Interviewer: The target is a sensor histidine kinase from Actinomycetes, possibly a single domain: MADSGLDVTLTGEVPRDAGPAVQRAAYRTVQEALTNVRKHAPGSTVEVAFRRCGSAVEVTVANTVGLHPALGLPSARHGLIGLRERAEQLGGALSHGPTPDGGYLLHVRLPLHRAVHGP

The starting design is a 92-residue minibinder: MSILERLELFVEEIEKLGEDVENNSPPGEDEDTIRERQDEEAGKIMEENADFIKEAADSDEIYGSDDPRLILIFLIILSSFELYLELKAAQQ

Structure prediction before any mutation:
């Protein structure tokens, strides 16, 4: 990876019994979270974690405070809106917010099997 | 060549470019200037390989892999490419 200032670590994996839509949503969550970290906290350290919790998988992306100025690019909110909508379509949930140490935490919970979905 | 093997070569190429940009920079040059140059050169390679990156993003080979580190590497590449495209658009 060209050095754009991120140090990313991974814990766990998406359970293999998750359906394809859940797997894609979990990986899209990570991809969009990493893009947001690059825009808003360049140079930070990022931890990506997948954890099975009962009949759900939890996806966590946490970054430390950035080492370089934020890039001033628009649209972190648009990415999070899309992630939340996708998670909710699958019966899951998204939460996010700053950490006490100046970083940021994104957490998504996805049921391992898509429930009968309705609004 | 498999999507995995091509991905590994692609990562090596980007890392090599980043090292070459830094090693060829004037001593004492501003780190932000070096980083901008590194990002620009990496972006060119990603543009040249955009069809591969898009194909890989839609491929079950990477997402169906039982190697989560491979999947993470690809997600890192996708996030870098997406940022590159946004920066290029903002320069208009």
């Amino acid at each position: 990876m060209a050095d754009s200032g991120l140090d990313v670590t991974l814990t766990g994996e998406v359970p293999r019994d998750a359906g394809p839509a859940v797997q894609r949503a979990a990986y899209r969550t990570v991809q969009e979270a990493l893009t947001n970290v690059r825009k808003h906290a360049p140079g930070s350290t990022v931890e990506v974690a997948f954890r099975r919790c009962g009949s759900a998988v939890e996806v966590t992306v946490a970054n430390t405070v950035g080492l370089h100025p934020a890039l001033g690019l628009p649209s972190a909110r648009h990415g999070l809106i899309g992630l939340r909508e996708r998670a909710e379509q699958l019966g899951g949930a998204l939460s996010h917010g700053p950490t006490p140490d100046g970083g940021y935490l994104l957490h998504v919970r996805l049921p391992l099997h898509r429930a009968v979905h309705g609004p | 060549m498999s999507i995995l093997e091509r991905l590994e070569l692609f990562v090596e190429e980007i890392e090599k470019l980043g090292e070459d940009v830094e090693n060829n920079s004037p001593p004492g040059e501003d780190e932000d200037t070096i980083r901008e140059r590194q990002d620009e050169e990496a972006g060119k390679i990603m543009e040249e390989n955009a069809d591969f990156i898009k194909e890989a993003a839609d491929s079950d080979e990477i997402y169906g892999s039982d190697d989560p580190r491979l999947i993470l590497i690809f997600l890192i590449i996708l996030s870098s490419f997406e940022l590159y495209l946004e920066l290029k658009a903002a320069q208009q």

Where do they meet?

Designer: The binder's fourth helix lies against the target's helical surface from Tyr27 to Lys39, reaching strand residues Val8 and Leu10 and nearby loops. The structures, and every verdict on binding, are computed rather than measured. Each step compares a binder substitution with the template, the best design so far.

Interviewer: Binder Gln38, in helix 2, has no steady target contact. Is Q38H predicted to bind more strongly?

Designer: No, it appears comparable. Histidine only grazes target Ser4, probably too lightly to matter.

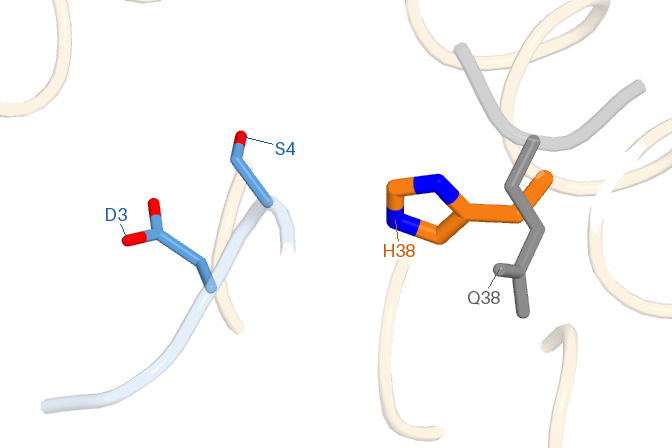
Q38H beside target Asp3 and Ser4, with the old side chain gray, the new one orange and target residues blue. Dashes in these pictures mark polar contacts in a single prediction; the text goes by what most predictions agree on, which may be fewer bonds.

Interviewer: Ser79, in helix 4, sits against target Leu34 and Thr35 and hydrogen-bonds to Arg38. Does S79D leave predicted binding better or worse?

Designer: Far worse. No reliable bound arrangement emerges. A larger, charged group probably cannot fit this partly nonpolar spot.

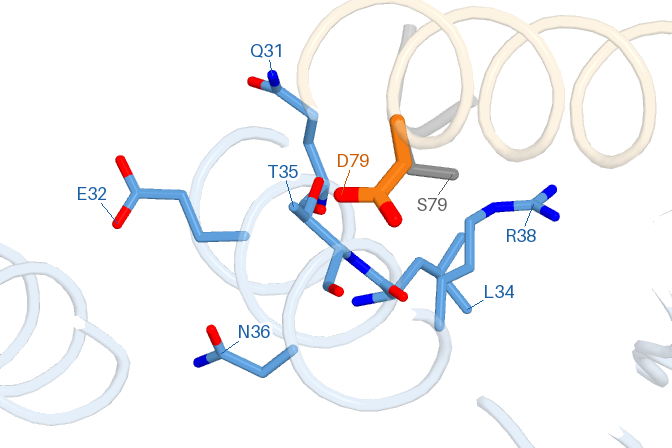
S79D laid onto the template's pose, near target Leu34, Thr35 and Arg38.

Interviewer: Leu72, in helix 4, covers target Val8 and Leu10. Is L72P expected to keep, gain or lose binding?

Designer: Likely to lose it. Proline retains only Leu10, and binder Pro68 leaves target Glu13, although binder Arg35 reaches target Asp3. Proline presumably covers less strand and strains the helix.

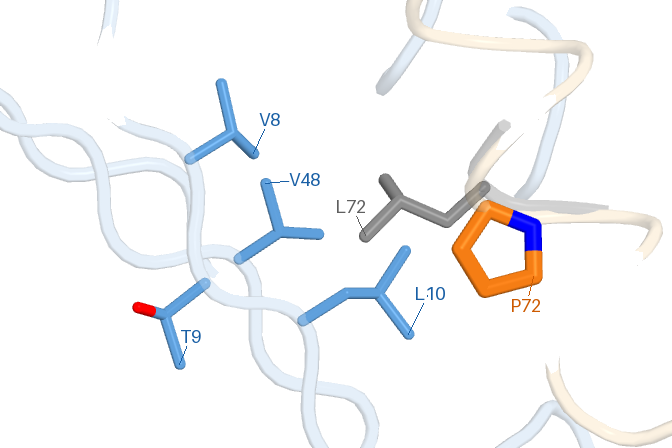
L72P beside target Val8 and Leu10.

Interviewer: Arg35, in helix 2, has no lasting target partner in the template. Does R35S improve predicted recognition?

Designer: No, it looks unaffected. Serine just brushes target Ser4 and Gly5, suggesting a peripheral position.

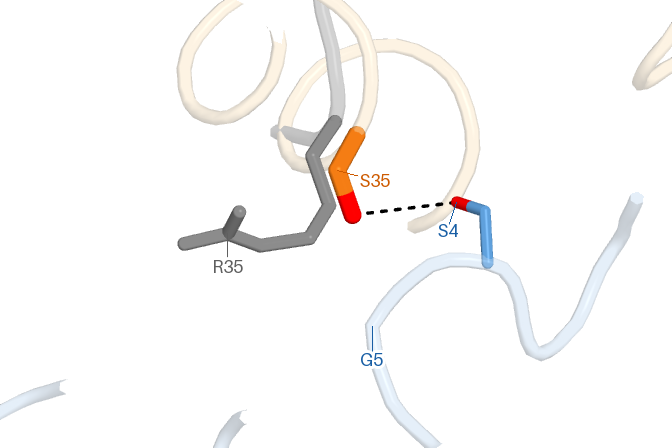
R35S near target Ser4 and Gly5, with the old binder laid onto the new pose.

Interviewer: Back to Ser79, against target Leu34, Thr35 and Arg38. Does modelled binding survive S79Q intact?

Designer: No, it weakens greatly, and the binder cannot be placed with confidence. Glutamine is neutral, so size looks like the problem it shares with aspartate.

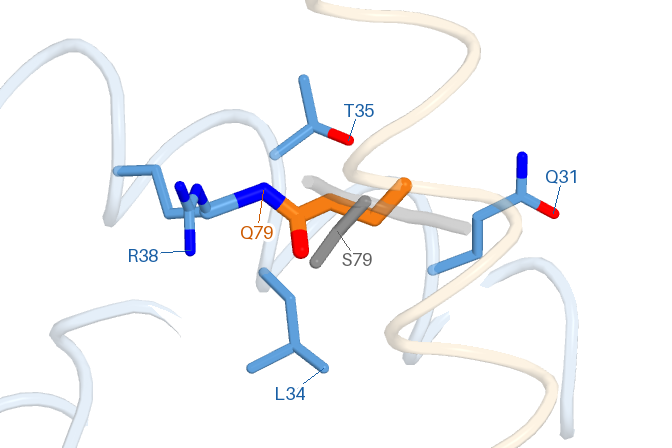
S79Q among target Gln31, Leu34, Thr35 and Arg38.

Interviewer: R35Q again replaces the unpartnered binder Arg35. Is this a better predicted binder than the template?

Designer: No, they're on par. Glutamine rests against target Ser4 and Gly5, but that loop contact apparently adds little.

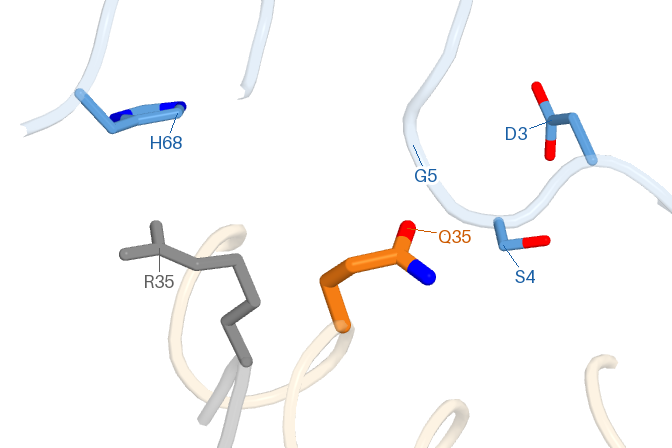
R35Q beside target Asp3, Ser4 and Gly5.

Interviewer: Ser80, in helix 4, scarcely reaches target Arg38. Is S80H predicted to bind more strongly?

Designer: Yes, and it becomes the template. Histidine lies against target Arg38 and Ser4, hydrogen-bonding to the latter. It probably spans a gap that serine leaves open.

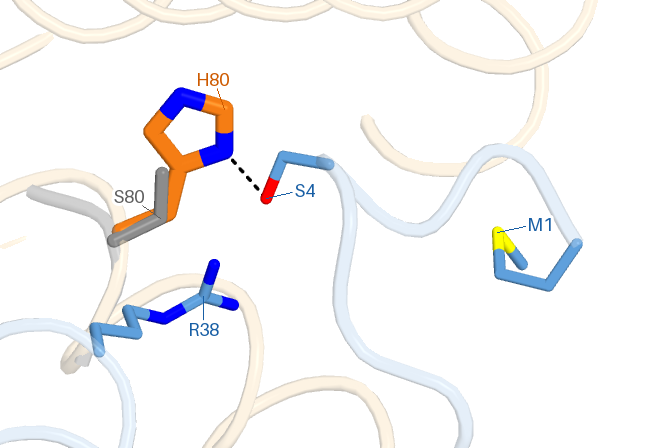
S80H with target Met1, Ser4 and Arg38.

Interviewer: Ile73, in helix 4, touches target Met1. Does I73K leave predicted binding better or worse?

Designer: Better, so it joins the template. Lysine keeps that contact, and binder Arg35 settles against target Gly5. A positive charge may suit nearby target Asp3, though no salt bridge appears.

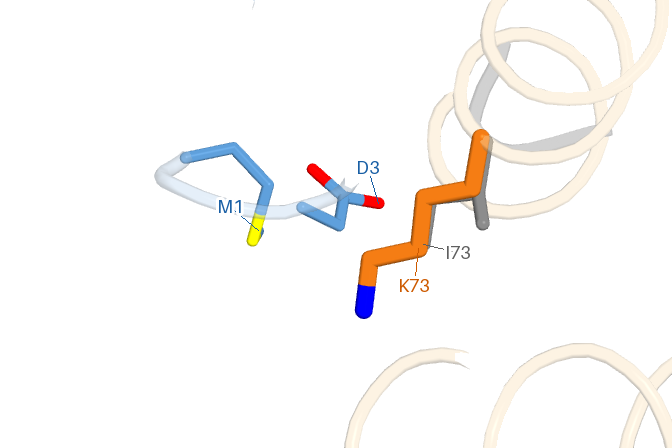
I73K beside target Met1 and Asp3.

Interviewer: With Lys73 now against target Met1, is K73F expected to keep, gain or lose binding?

Designer: Likely to lose it. Phenylalanine only skims target Met1 and Asp3, although binder Tyr63 gains target Arg24. This spot seems to prefer a flexible, charged side chain to a hydrophobic one.

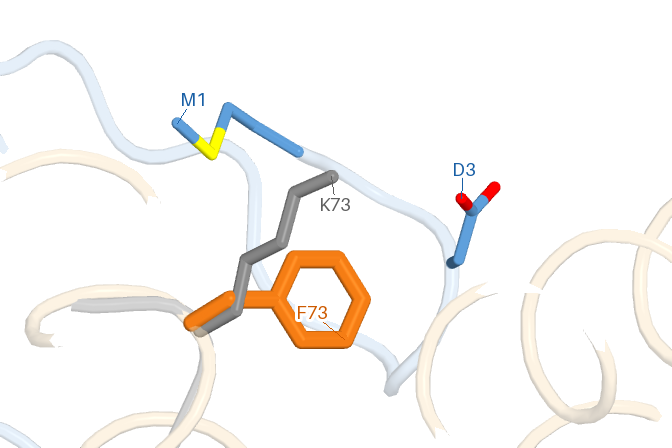
K73F beside target Met1 and Asp3.

Interviewer: Leu83, in helix 4, contacts target Arg38 and Leu71. Does L83V improve predicted recognition?

Designer: Yes, and it is carried forward. Valine keeps target Arg38 and trades Leu71 for Lys39. Its compact shape may sit more comfortably against the nonpolar stems of those basic residues.

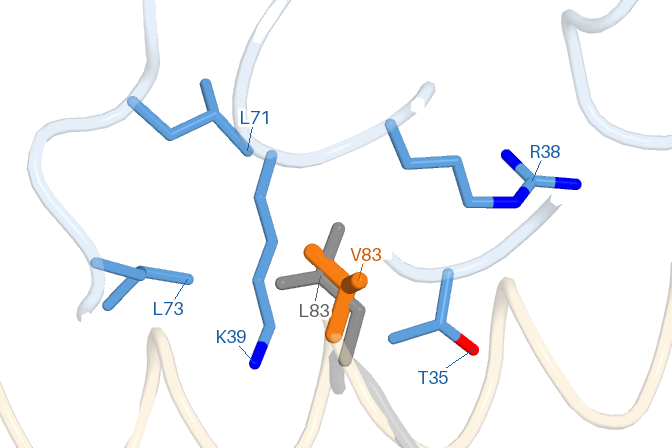
L83V among target Arg38, Lys39 and Leu71.

Interviewer: Glu15, in helix 1, grazes target Met1 and Asp3. Does modelled binding survive E15R intact?

Designer: Yes, about unchanged. Arginine finds no steady partner, so the charge reversal is probably too remote to count.

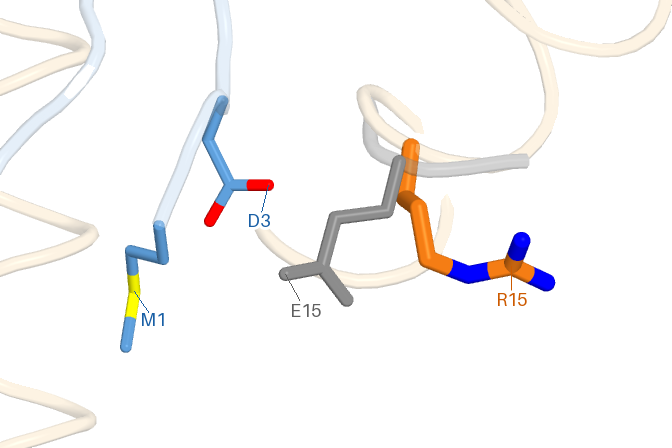
E15R with target Met1 and Asp3.

Interviewer: Glu86, in helix 4, forms a salt bridge with target Lys39 and touches Leu73. Is E86Y a better predicted binder?

Designer: No, a poorer one. Tyrosine leans on both residues, but the bridge is gone and binder Val83 loses target Lys39. Packing apparently cannot replace a polar bond here.

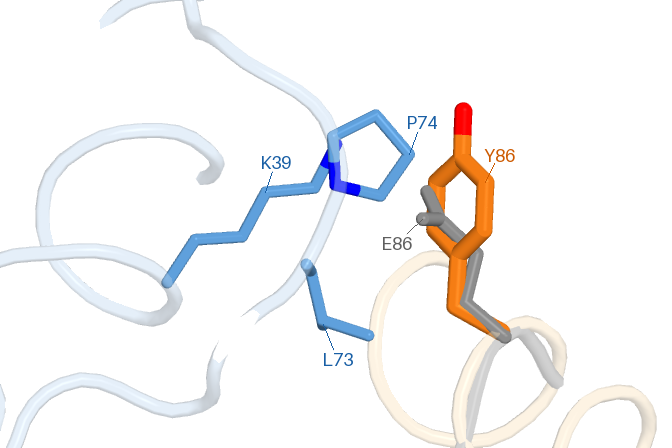
E86Y beside target Lys39, Leu73 and Pro74.

Interviewer: Ile76, in helix 4, touches target Val8, and a backbone hydrogen bond links it to target Arg38. Is I76N predicted to bind more strongly?

Designer: No, it appears comparable. Asparagine keeps the backbone bond and adds a side-chain bond to Arg38, perhaps offsetting the lost Val8 contact.

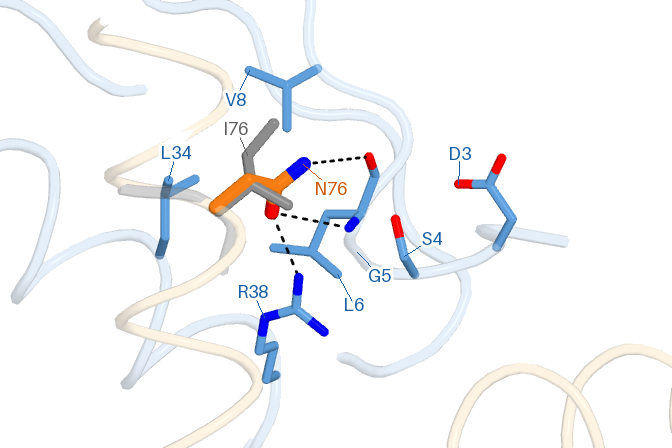
I76N among target Val8, Leu34 and Arg38.

Interviewer: Asp39, in helix 2, brushes target Ser4 and Gly5. Does D39N leave predicted binding better or worse?

Designer: Neither; it looks about equal. Asparagine settles against target Ser4, and the charge seems dispensable.

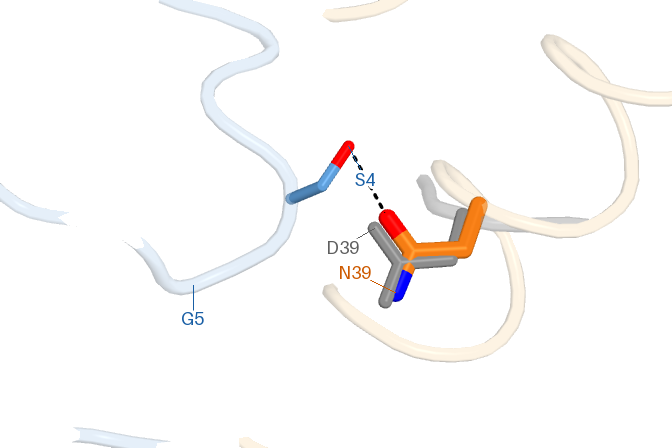
D39N beside target Ser4 and Gly5.

Interviewer: Tyr63, in helix 3, lies against target Arg24 and Tyr27. Is Y63R expected to keep, gain or lose binding?

Designer: Likely to lose a great deal, with no dependable placement of the binder. It plausibly sacrifices aromatic packing while bringing a repelling charge near target Arg24.

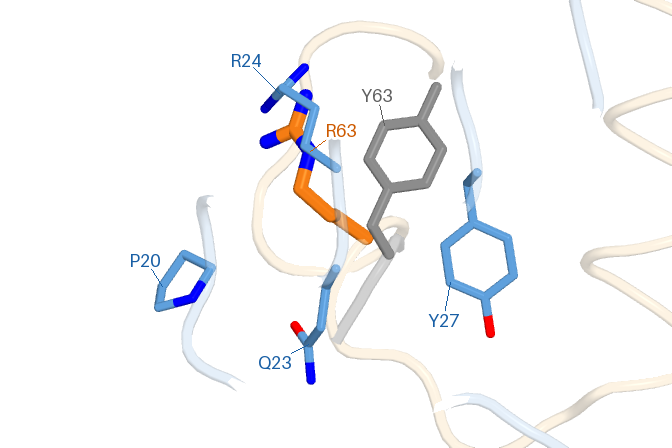
Y63R laid onto the template's pose, near target Arg24 and Tyr27.

Interviewer: Pro68, early in helix 4, touches target Glu13. Does P68H improve predicted recognition?

Designer: No, it is essentially unaffected. Histidine keeps the contact and hydrogen-bonds to Glu13, but binder Glu82 comes close to target Glu32. That repulsion may cancel any gain.

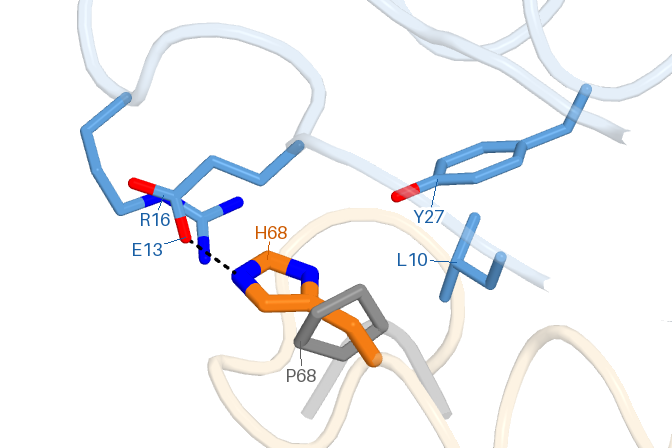
P68H near target Leu10, Glu13 and Arg16.

Interviewer: Ser79 still meets target Leu34 and Thr35 and bonds to Arg38. Does modelled binding survive S79L intact?

Designer: No, it weakens sharply. Leucine touches the same residues without the hydrogen bond. Binder Ile76 loses its backbone bond with target Arg38, while binder Leu78 and Glu82 lose packing against target Gln31 and Thr35, respectively. The bulk probably wedges the helices apart.

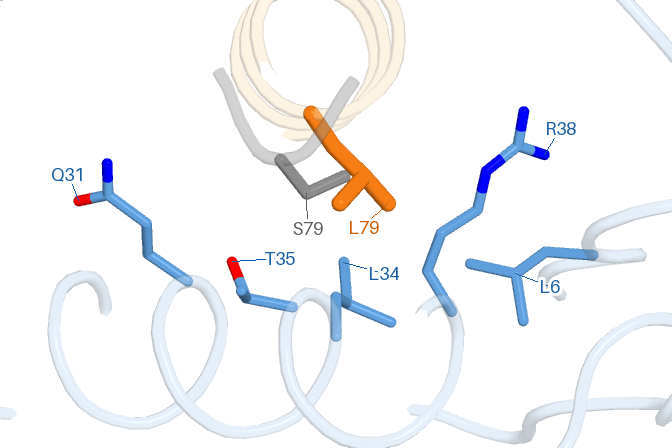
S79L among target Gln31, Leu34, Thr35 and Arg38.

Interviewer: Leu75, in helix 4, nestles against target Tyr27 and Val30. Is L75R a better predicted binder?

Designer: No, a poorer one. Arginine keeps Tyr27 and hydrogen-bonds to target Gln31 but leaves Val30. Despite new contacts elsewhere, binder Leu72 loses target Val8, and binder Ser79 loses its packing. A long, charged side chain seems to unsettle this hydrophobic patch.

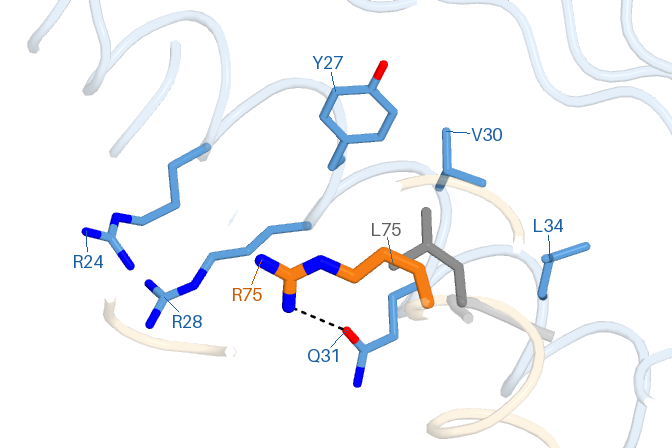
L75R among target Tyr27, Val30 and Gln31.

Interviewer: Glu86 still pairs with target Lys39 and touches Leu73. Is E86Q predicted to bind more strongly?

Designer: No, it appears comparable. Glutamine hydrogen-bonds to Lys39 and keeps Leu73. Binder Val83 loses target Lys39, while binder Asp58 gains a salt bridge with target Arg28. Set beside tyrosine, this suggests a neutral polar bond can suffice.

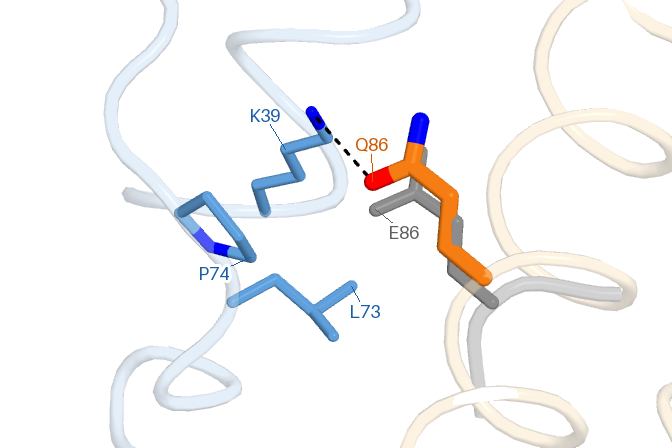
E86Q beside target Lys39, Leu73 and Pro74.

Interviewer: Which design ranks highest overall?

Designer: S80H+I73K+L83V, predicted to bind far better than the start, with a confidently modelled interface. Its sequence is: MSILERLELFVEEIEKLGEDVENNSPPGEDEDTIRERQDEEAGKIMEENADFIKEAADSDEIYGSDDPRLILKFLIILSHFEVYLELKAAQQ

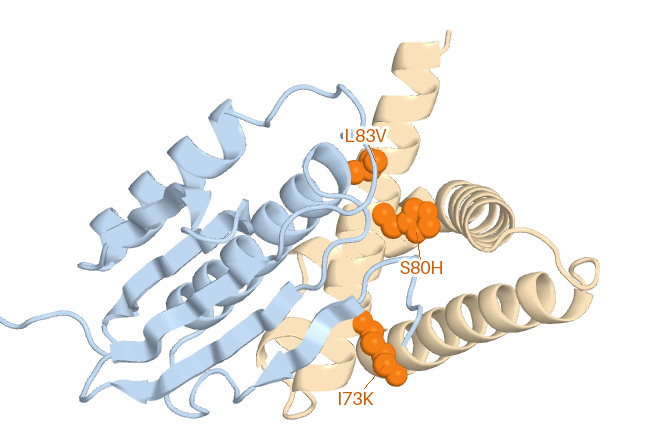
The final complex, with the target pale blue, the binder pale orange and the side chains of S80H+I73K+L83V as orange spheres.

Interviewer: What does this target want from a binder?

Designer: The predictions favor a helix fitted closely against target Leu34, Thr35 and Arg38, with a small serine at binder position 79. They favor aromatic Tyr63 and hydrophobic Leu75 against target Tyr27, and Leu72 over the target's strand.

Around that core, they prefer binder Lys73 near the target's N-terminus, His80 against target Arg38, a compact Val83, and glutamate or glutamine at 86 to bond with target Lys39. Binder positions 15, 35, 38, 39, 68 and 76 tolerate the substitutions tried, without gain. The predictions argue against larger side chains at 79, arginine at 63 or 75, proline at 72, phenylalanine at 73 and tyrosine at 86.